Engineer: The target is a tetratricopeptide repeat group 5 domain-containing protein from Enterobacterales, possibly just one domain of it.

Target sequence: MLETIENLSAQGRYEEALQSALGALASSPQNPQLLYNVASLYDCLGLEQQAIPFYQAAINHQLSGQDLRDAYLGLGSTYRALGRYQESLETFDTGLRLFPNASEIRMFRAMTLYNLGHAKEAVAQLLMLLMNSNSSEEIIRYKKAITFYSDDLDRIE

Starting minibinder: MSEEEEIREDIIEFIEDAIEALEEFLEKAEETGGGGIPPHKIALARRFLDFLEELLEELEEES

Predicted structure:
């Protein structure tokens, strides 16, 4: 059942994968893995409003581990896509309490912060997150940018 | 060129590089019918690309 859904998704047949997942869910309506798969397929197909209750149900029915981490990321990102920024931020914050090292959640949270008008904080956090094990010269360049955007705009002239 | 302008240009270049990498990722995924990539990651990549393009536009539109 999950294997069939995964195979269809791997082929890019997302509508067929969604119908298969919905069919499987009818037989196991509280299965958190199936609920998550339905949510992510609705999300991928651009049906964000439909995805939300399935993400919520997956979380409420004891989704765990990496799938739970992915569900908080997906739900928060879906809220953001719908312009529901405060709900997005709260979702990401909950995910980060459970998964403090989830850099991907922190990255998308910064995007929501940008939408909420916290542009300097958002850009600073994004640049820090996009920095990686680059050369020391690249790291120094990005550290300057992060410092500049972390300060207030009262450095004029 | 001021230090502020140099920093802004460095950020713009970094974002342009990230956009290009993300476009290549998405193009490959579409060519392979998803390429074994979970559907939620496709949605996330599209949203991140859209955000970076908006951010780049804002940075280039200073007045």
């Amino acid at each position: 059942m999950l294997e069939t859904i995964e195979n269809l998704s791997a082929q890019g047949r997302y509508e067929e994968a969604l119908q298969s997942a919905l069919g499987a869910l009818a037989s196991s309506p509280q299965n958190p893995q199936l609920l998550y798969n339905v949510a992510s397929l609705y999300d991928c197909l651009g049906l964000e409003q439909q995805a939300i209750p399935f993400y919520q149900a997956a979380i409420n029915h004891q989704l765990s581990g990496q799938d739970l981490r992915d569900a908080y990321l997906g739900l928060g990102s879906t809220y953001r896509a719908l312009g529901r920024y405060q709900e997005s931020l709260e979702t990401f914050d909950t995910g980060l309490r459970l998964f403090p090292n989830a850099s991907e959640i922190r990255m998308f949270r910064a995007m929501t912060l940008y939408n909420l008008g916290h542009a300097k904080e958002a850009v600073a956090q994004l640049l820090m997150l996009l920095m990686n094990s680059n050369s020391s010269e690249e790291i120094i360049r990005y550290k300057k940018a992060i410092t500049f955007y972390s300060d207030d705009l009262d450095r004029i002239e | 060129m001021s230090e502020e302008e140099e920093i802004r240009e460095d950020i713009i270049e970094f974002i342009e590089d990230a956009i290009e990498a993300l476009e290549e990722f998405l193009e490959k995924a579409e060519e392979t019918g998803g390429g074994g990539i979970p559907p939620h990651k496709i949605a996330l990549a599209r949203r991140f690309l859209d955000f970076l393009e908006e951010l780049l536009e804002e940075l280039e539109e200073e007045s």

All structures and binding changes here are computed, not measured.

The first candidate combines A43V, F51N and E58N. Binder A43 rests on target D43, F51 on target M111, Y114 and L126, and E58 grazes target Y114. These swaps would impair predicted recognition. True?

Analyst: True, severely, and the binder has no reliable placement. Putting a polar side chain on that hydrophobic patch may contribute, but the swaps aren't separated.

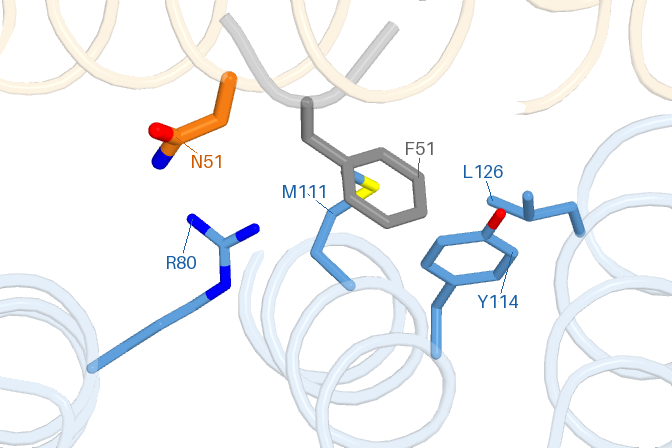
F51N near target M111, Y114 and L126, with the old side chain gray, the new one orange and target residues blue. Each close-up shows one of several predicted models, with close polar atoms joined by dashes; the text follows the consensus of the predictions, so the two can differ.

Engineer: Next are E13W, F48V and E58F. Binder F48 sits against target M107 and M111, while E13 and E58 skim target R141 and Y114. Is binding predicted to strengthen or weaken?

Analyst: To weaken. V48 reaches target F108 and M111 but loses M107, and neither new aromatic finds much contact. Valine may be too small, though any of the swaps could matter.

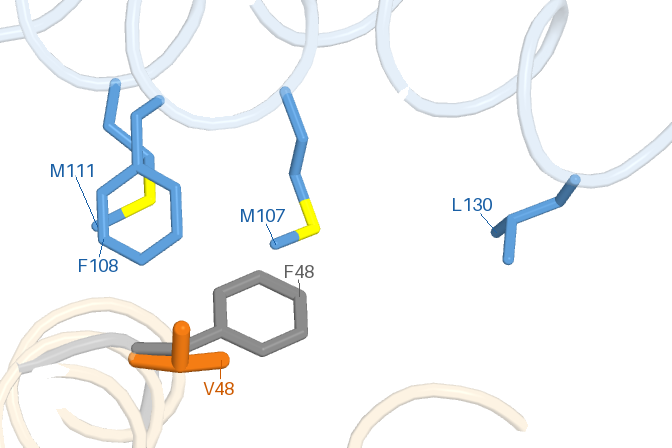
F48V near target M107, F108 and M111.

Engineer: Gain, loss or no change from I7F, R47N and F51L? Binder I7 touches target A145 and F148. R47 forms salt bridges with target D43 and E48 and hydrogen-bonds to S77. F51 covers its hydrophobic patch.

Analyst: A large predicted loss, leaving the binding position uncertain. Asparagine lacks arginine's charge and reach, but I can't apportion the blame.

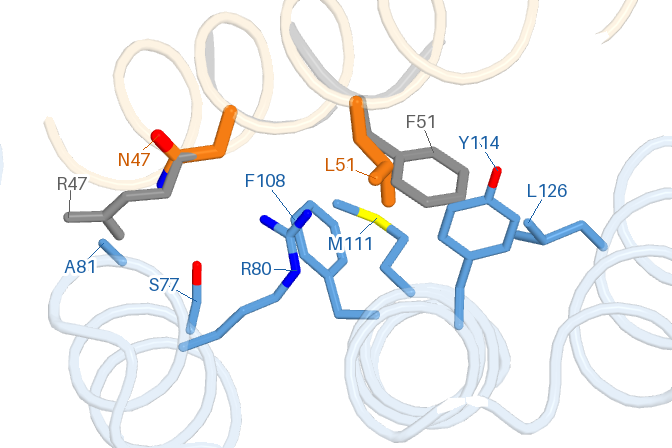
R47N and F51L, overlaid on the earlier design's pose, near target S77, M111 and Y114.

Engineer: Binder L55, on the second helix, leans on target Y114. L55Y would impair predicted recognition. True?

Analyst: True. Tyrosine keeps target Y114 and adds V123, so the contacts don't explain the decline.

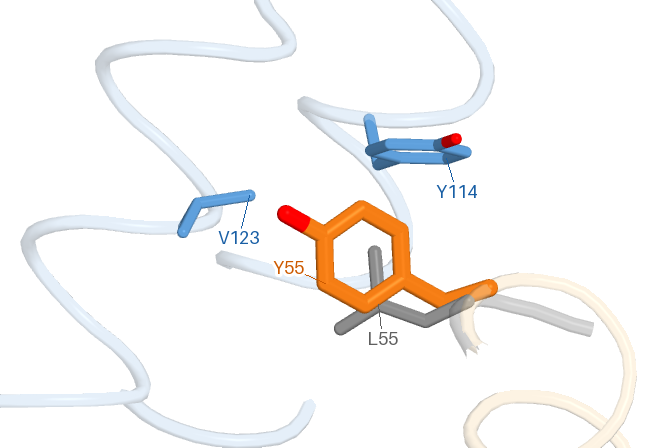
L55Y near target Y114 and V123.

Engineer: Are I42E, R47Q and L59W predicted to strengthen or weaken binding? Binder I42 brushes target Y14, R47 holds those salt bridges, and L59 has no lasting contact.

Analyst: To weaken it. The binder shifts, Q47 loses the salt bridges, and E42 makes no consistent contact. W59 reaches target V123 and Y149, but that may not offset the lost charge pairing.

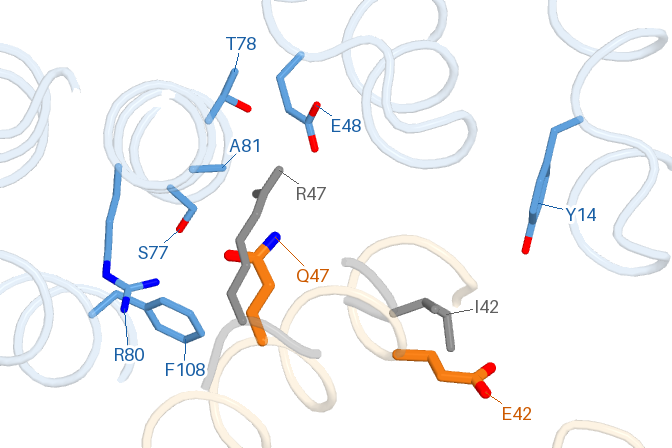
R47Q and I42E near target Y14, E48 and S77.

Engineer: Gain, loss or no change from F51M alone, replacing the ring against target M111, Y114 and L126?

Analyst: A large predicted loss, with no dependable pose. Methionine is hydrophobic too, so the site probably needs the ring's broad, rigid shape.

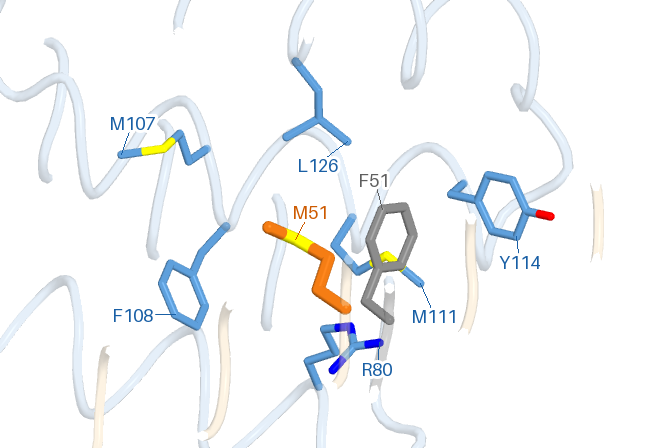
F51M near target M111, Y114 and L126.

Engineer: Binder H40 lightly touches target Y36, S40 and D70. H40L would impair predicted recognition. True?

Analyst: Not true; it improves, and this candidate becomes the parent sequence. L40 packs against target D70, while binder P39 gains target S9 and binder F48 gains target F108. Leucine may seat the helix better.

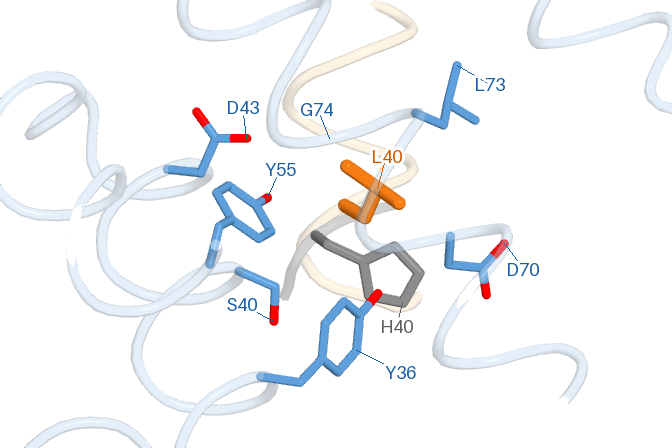
H40L near target Y36, S40 and D70.

Engineer: Is L40K, replacing that leucine beside target D70, predicted to strengthen or weaken binding?

Analyst: To weaken it, despite a new salt bridge with target D70. Binder P39 loses target S40, and binder F48 loses target F108. The charge pair may not repay the cost of stripping water from lysine. L40 stays.

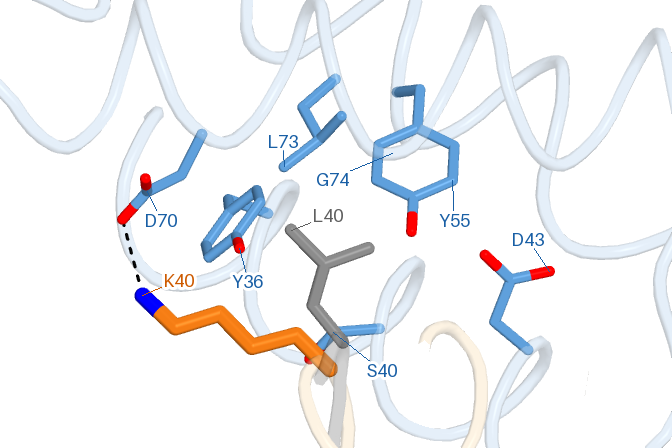
L40K near target S40, D70 and L73.

Engineer: Gain, loss or no change from A43L, where the binder's alanine meets target D43?

Analyst: A predicted gain, so it joins the parent sequence. Leucine touches target D43 and C44, probably filling space that alanine leaves open. That comes despite binder P39 and I42 losing some packing, and binder D17 approaching the like-charged target E138.

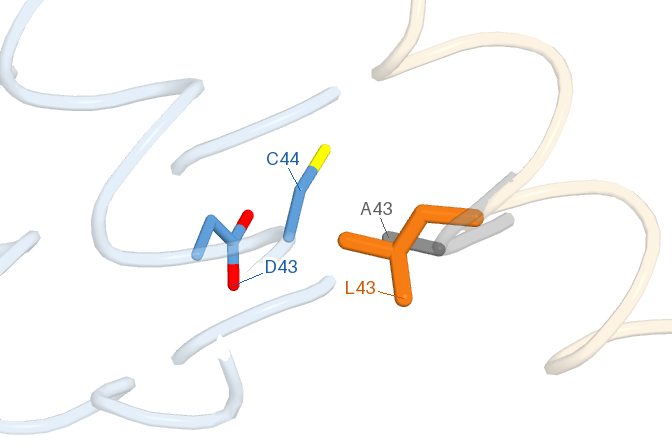
A43L near target D43 and C44.

Engineer: Now F14I, G34P and E58D. In the parent sequence, F14 contacts target L127, L130 and Y142, loop residue G34 grazes target A10, and E58 hydrogen-bonds to target Y114. These would impair predicted recognition. True?

Analyst: Not true; it improves, and all three carry forward. I14 keeps target L127 and Y142, D58 keeps the hydrogen bond, and P34 lies against target A10, Q11 and G12. Proline may steady the loop, but no swap can take sole credit.

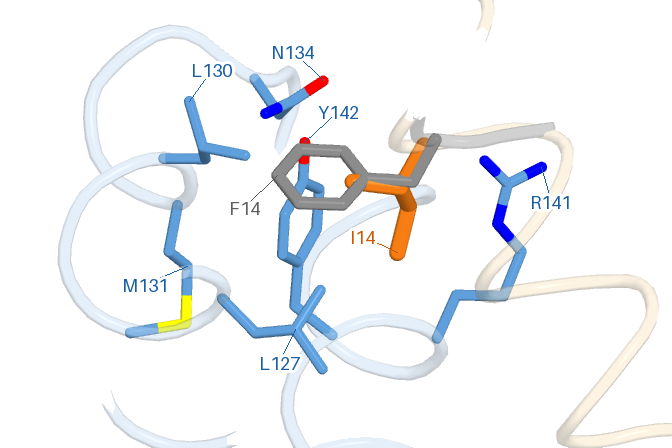
F14I near target L127, L130 and Y142.

Engineer: Are R8L, L44M and F48M predicted to strengthen or weaken binding? Binder R8 has no regular partner, L44 touches target L73 and F108, and F48 touches target M107 and M111.

Analyst: Neither; it stays about the same, so the parent sequence stands. M44 adds target S77, M48 adds target F108, and L8 stays unengaged. The methionines seem to supply equivalent packing.

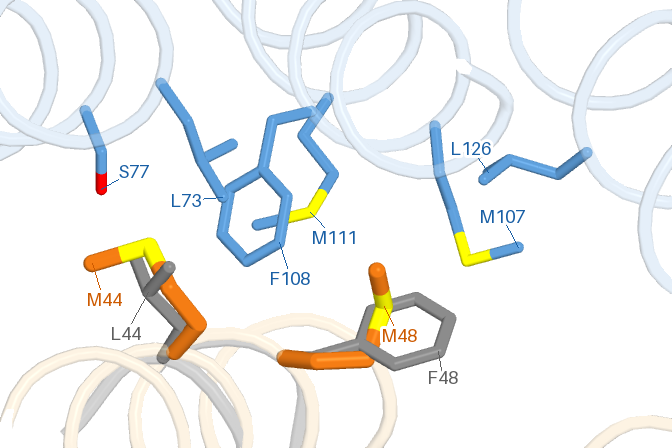
F48M and L44M near target L73, M107, F108 and M111.

Engineer: Gain, loss or no change from F48M by itself, against target M107 and M111?

Analyst: Essentially no predicted change, so F48 stays. Methionine keeps those contacts and adds target F108, while binder L40 picks up target Y36. A ring appears optional here, unlike at binder position 51.

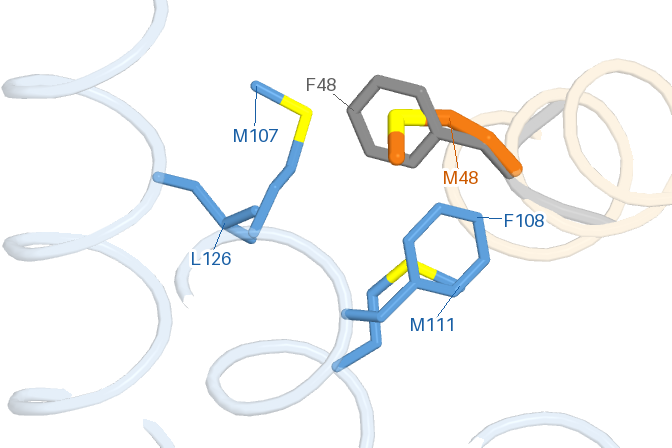
F48M near target M107, F108 and M111.

Engineer: Consider R8L, I14F and P34N. Binder R8 is unengaged, I14 meets target L127 and Y142, and P34 lies along target A10, Q11 and G12. These would impair predicted recognition. True?

Analyst: True. F14 trades target L127 for L130. N34 hydrogen-bonds to target Y14, but the proline's packing disappears, as does binder G35's backbone hydrogen bond to target A10. This suggests I14, P34 or both are useful.

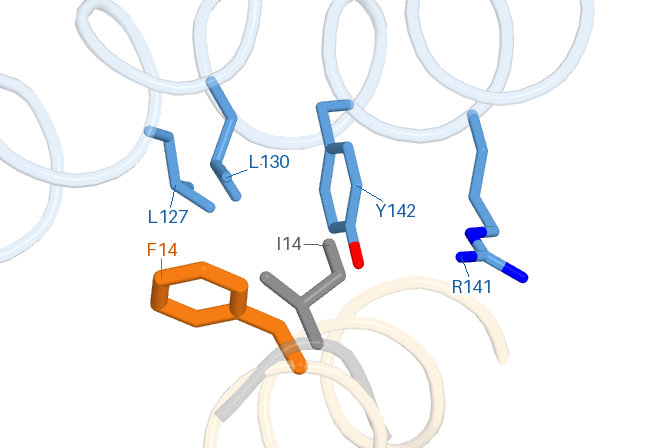
I14F near target L127, L130 and Y142.

Engineer: Is L44D predicted to strengthen or weaken binding? That leucine nestles against target L73 and F108.

Analyst: To weaken it. Aspartate keeps only target F108, binder L40 loses target G74, and binder L43 loses target C44. A short, charged side chain probably suits this greasy surface poorly.

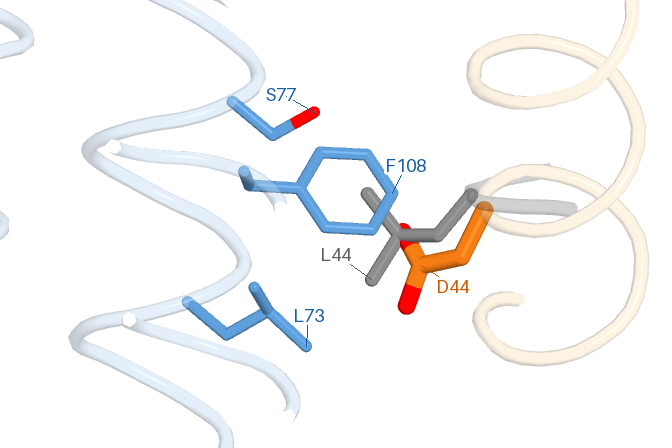
L44D near target L73, S77 and F108.

Engineer: Gain, loss or no change from L44M alone, at that same spot on target L73 and F108?

Analyst: No real predicted change, and L44 remains. Methionine retains both contacts and adds target S77, presumably doing the same hydrophobic job.

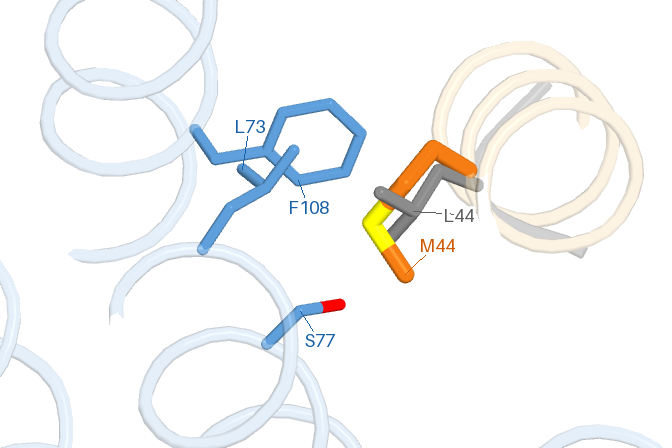
L44M near target L73, S77 and F108.

Engineer: Binder E4, early in the first helix, rests on target F148. E4R would impair predicted recognition. True?

Analyst: Not true; it holds about steady, and E4 is kept. Arginine also rests on target F148, suggesting that the side chain's carbon stem matters more than its charge.

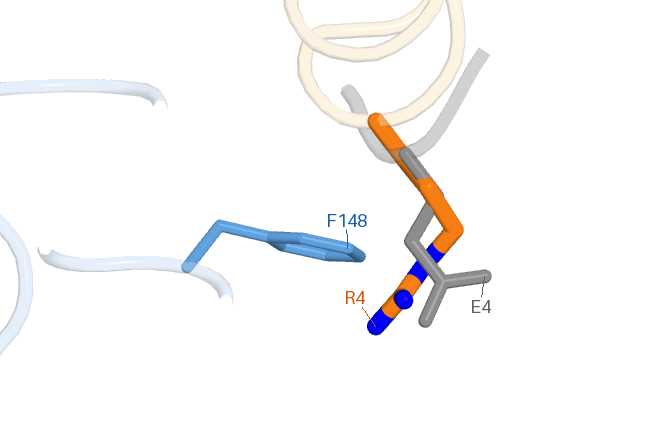
E4R near target F148.

Engineer: Is F48Y, adding a hydroxyl to the ring on target M107 and M111, predicted to strengthen or weaken binding?

Analyst: Neither, so the parent sequence is unchanged. Tyrosine makes the same contacts, and its hydroxyl seems tolerated without adding anything.

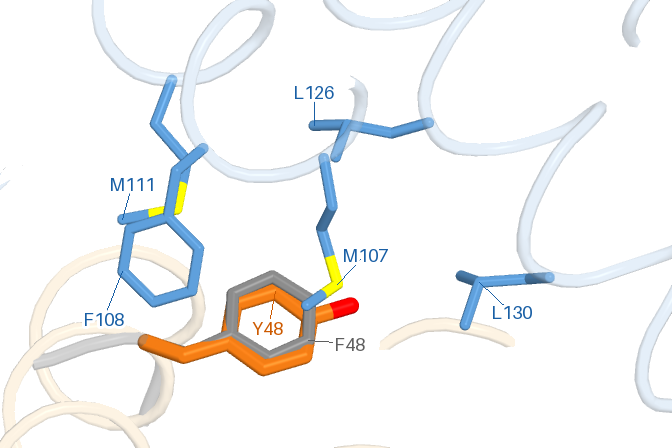
F48Y near target M107 and M111.

Engineer: Gain, loss or no change from F51V, where the ring spans target M111, Y114 and L126?

Analyst: A large predicted loss. Valine touches only target M111, probably being too short to cover the patch. As with methionine, hydrophobicity alone seems insufficient.

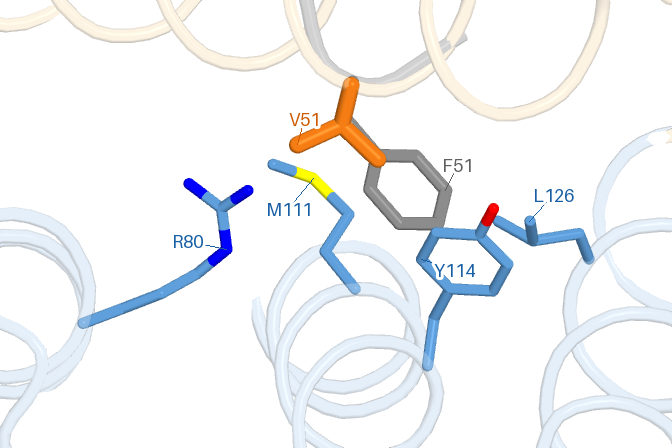
F51V near target M111, Y114 and L126.

Engineer: Which design comes out best overall?

Analyst: The one carrying F14I, G34P, H40L, A43L and E58D. It is predicted to bind far better than the start, with a confidently modelled interface.

Final sequence: MSEEEEIREDIIEIIEDAIEALEEFLEKAEETGPGGIPPLKILLARRFLDFLEELLEDLEEES

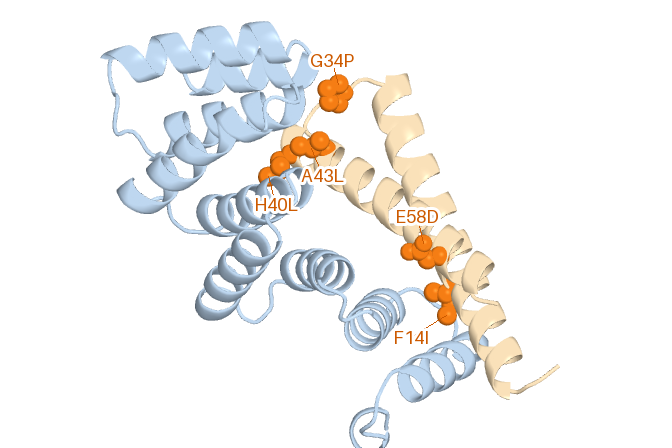
The final complex, with the target pale blue, the binder pale orange and side chains that differ from the start as orange spheres.

Engineer: What does this target want from a binder?

Analyst: On the binder's second helix, the predictions favor phenylalanine at 51 against target M111, Y114 and L126, and leucines at 40 and 43. Position 44 takes leucine or methionine, and 48 takes phenylalanine, methionine or tyrosine. They also favor keeping R47 paired with target D43 and E48, though it never changes alone.

On the first helix, binder I7, I11 and I14 cover the hydrophobic surface around target L127, Y142, A145 and F148, while position 4 accepts either charge. Binder I14, loop residue P34 and the hydrogen-bonding D58 are favored as a group.

The predictions argue against smaller or non-aromatic replacements for binder F51, lysine at 40, aspartate at 44 and tyrosine at 55. An extra contact, even a salt bridge, doesn't guarantee better predicted binding.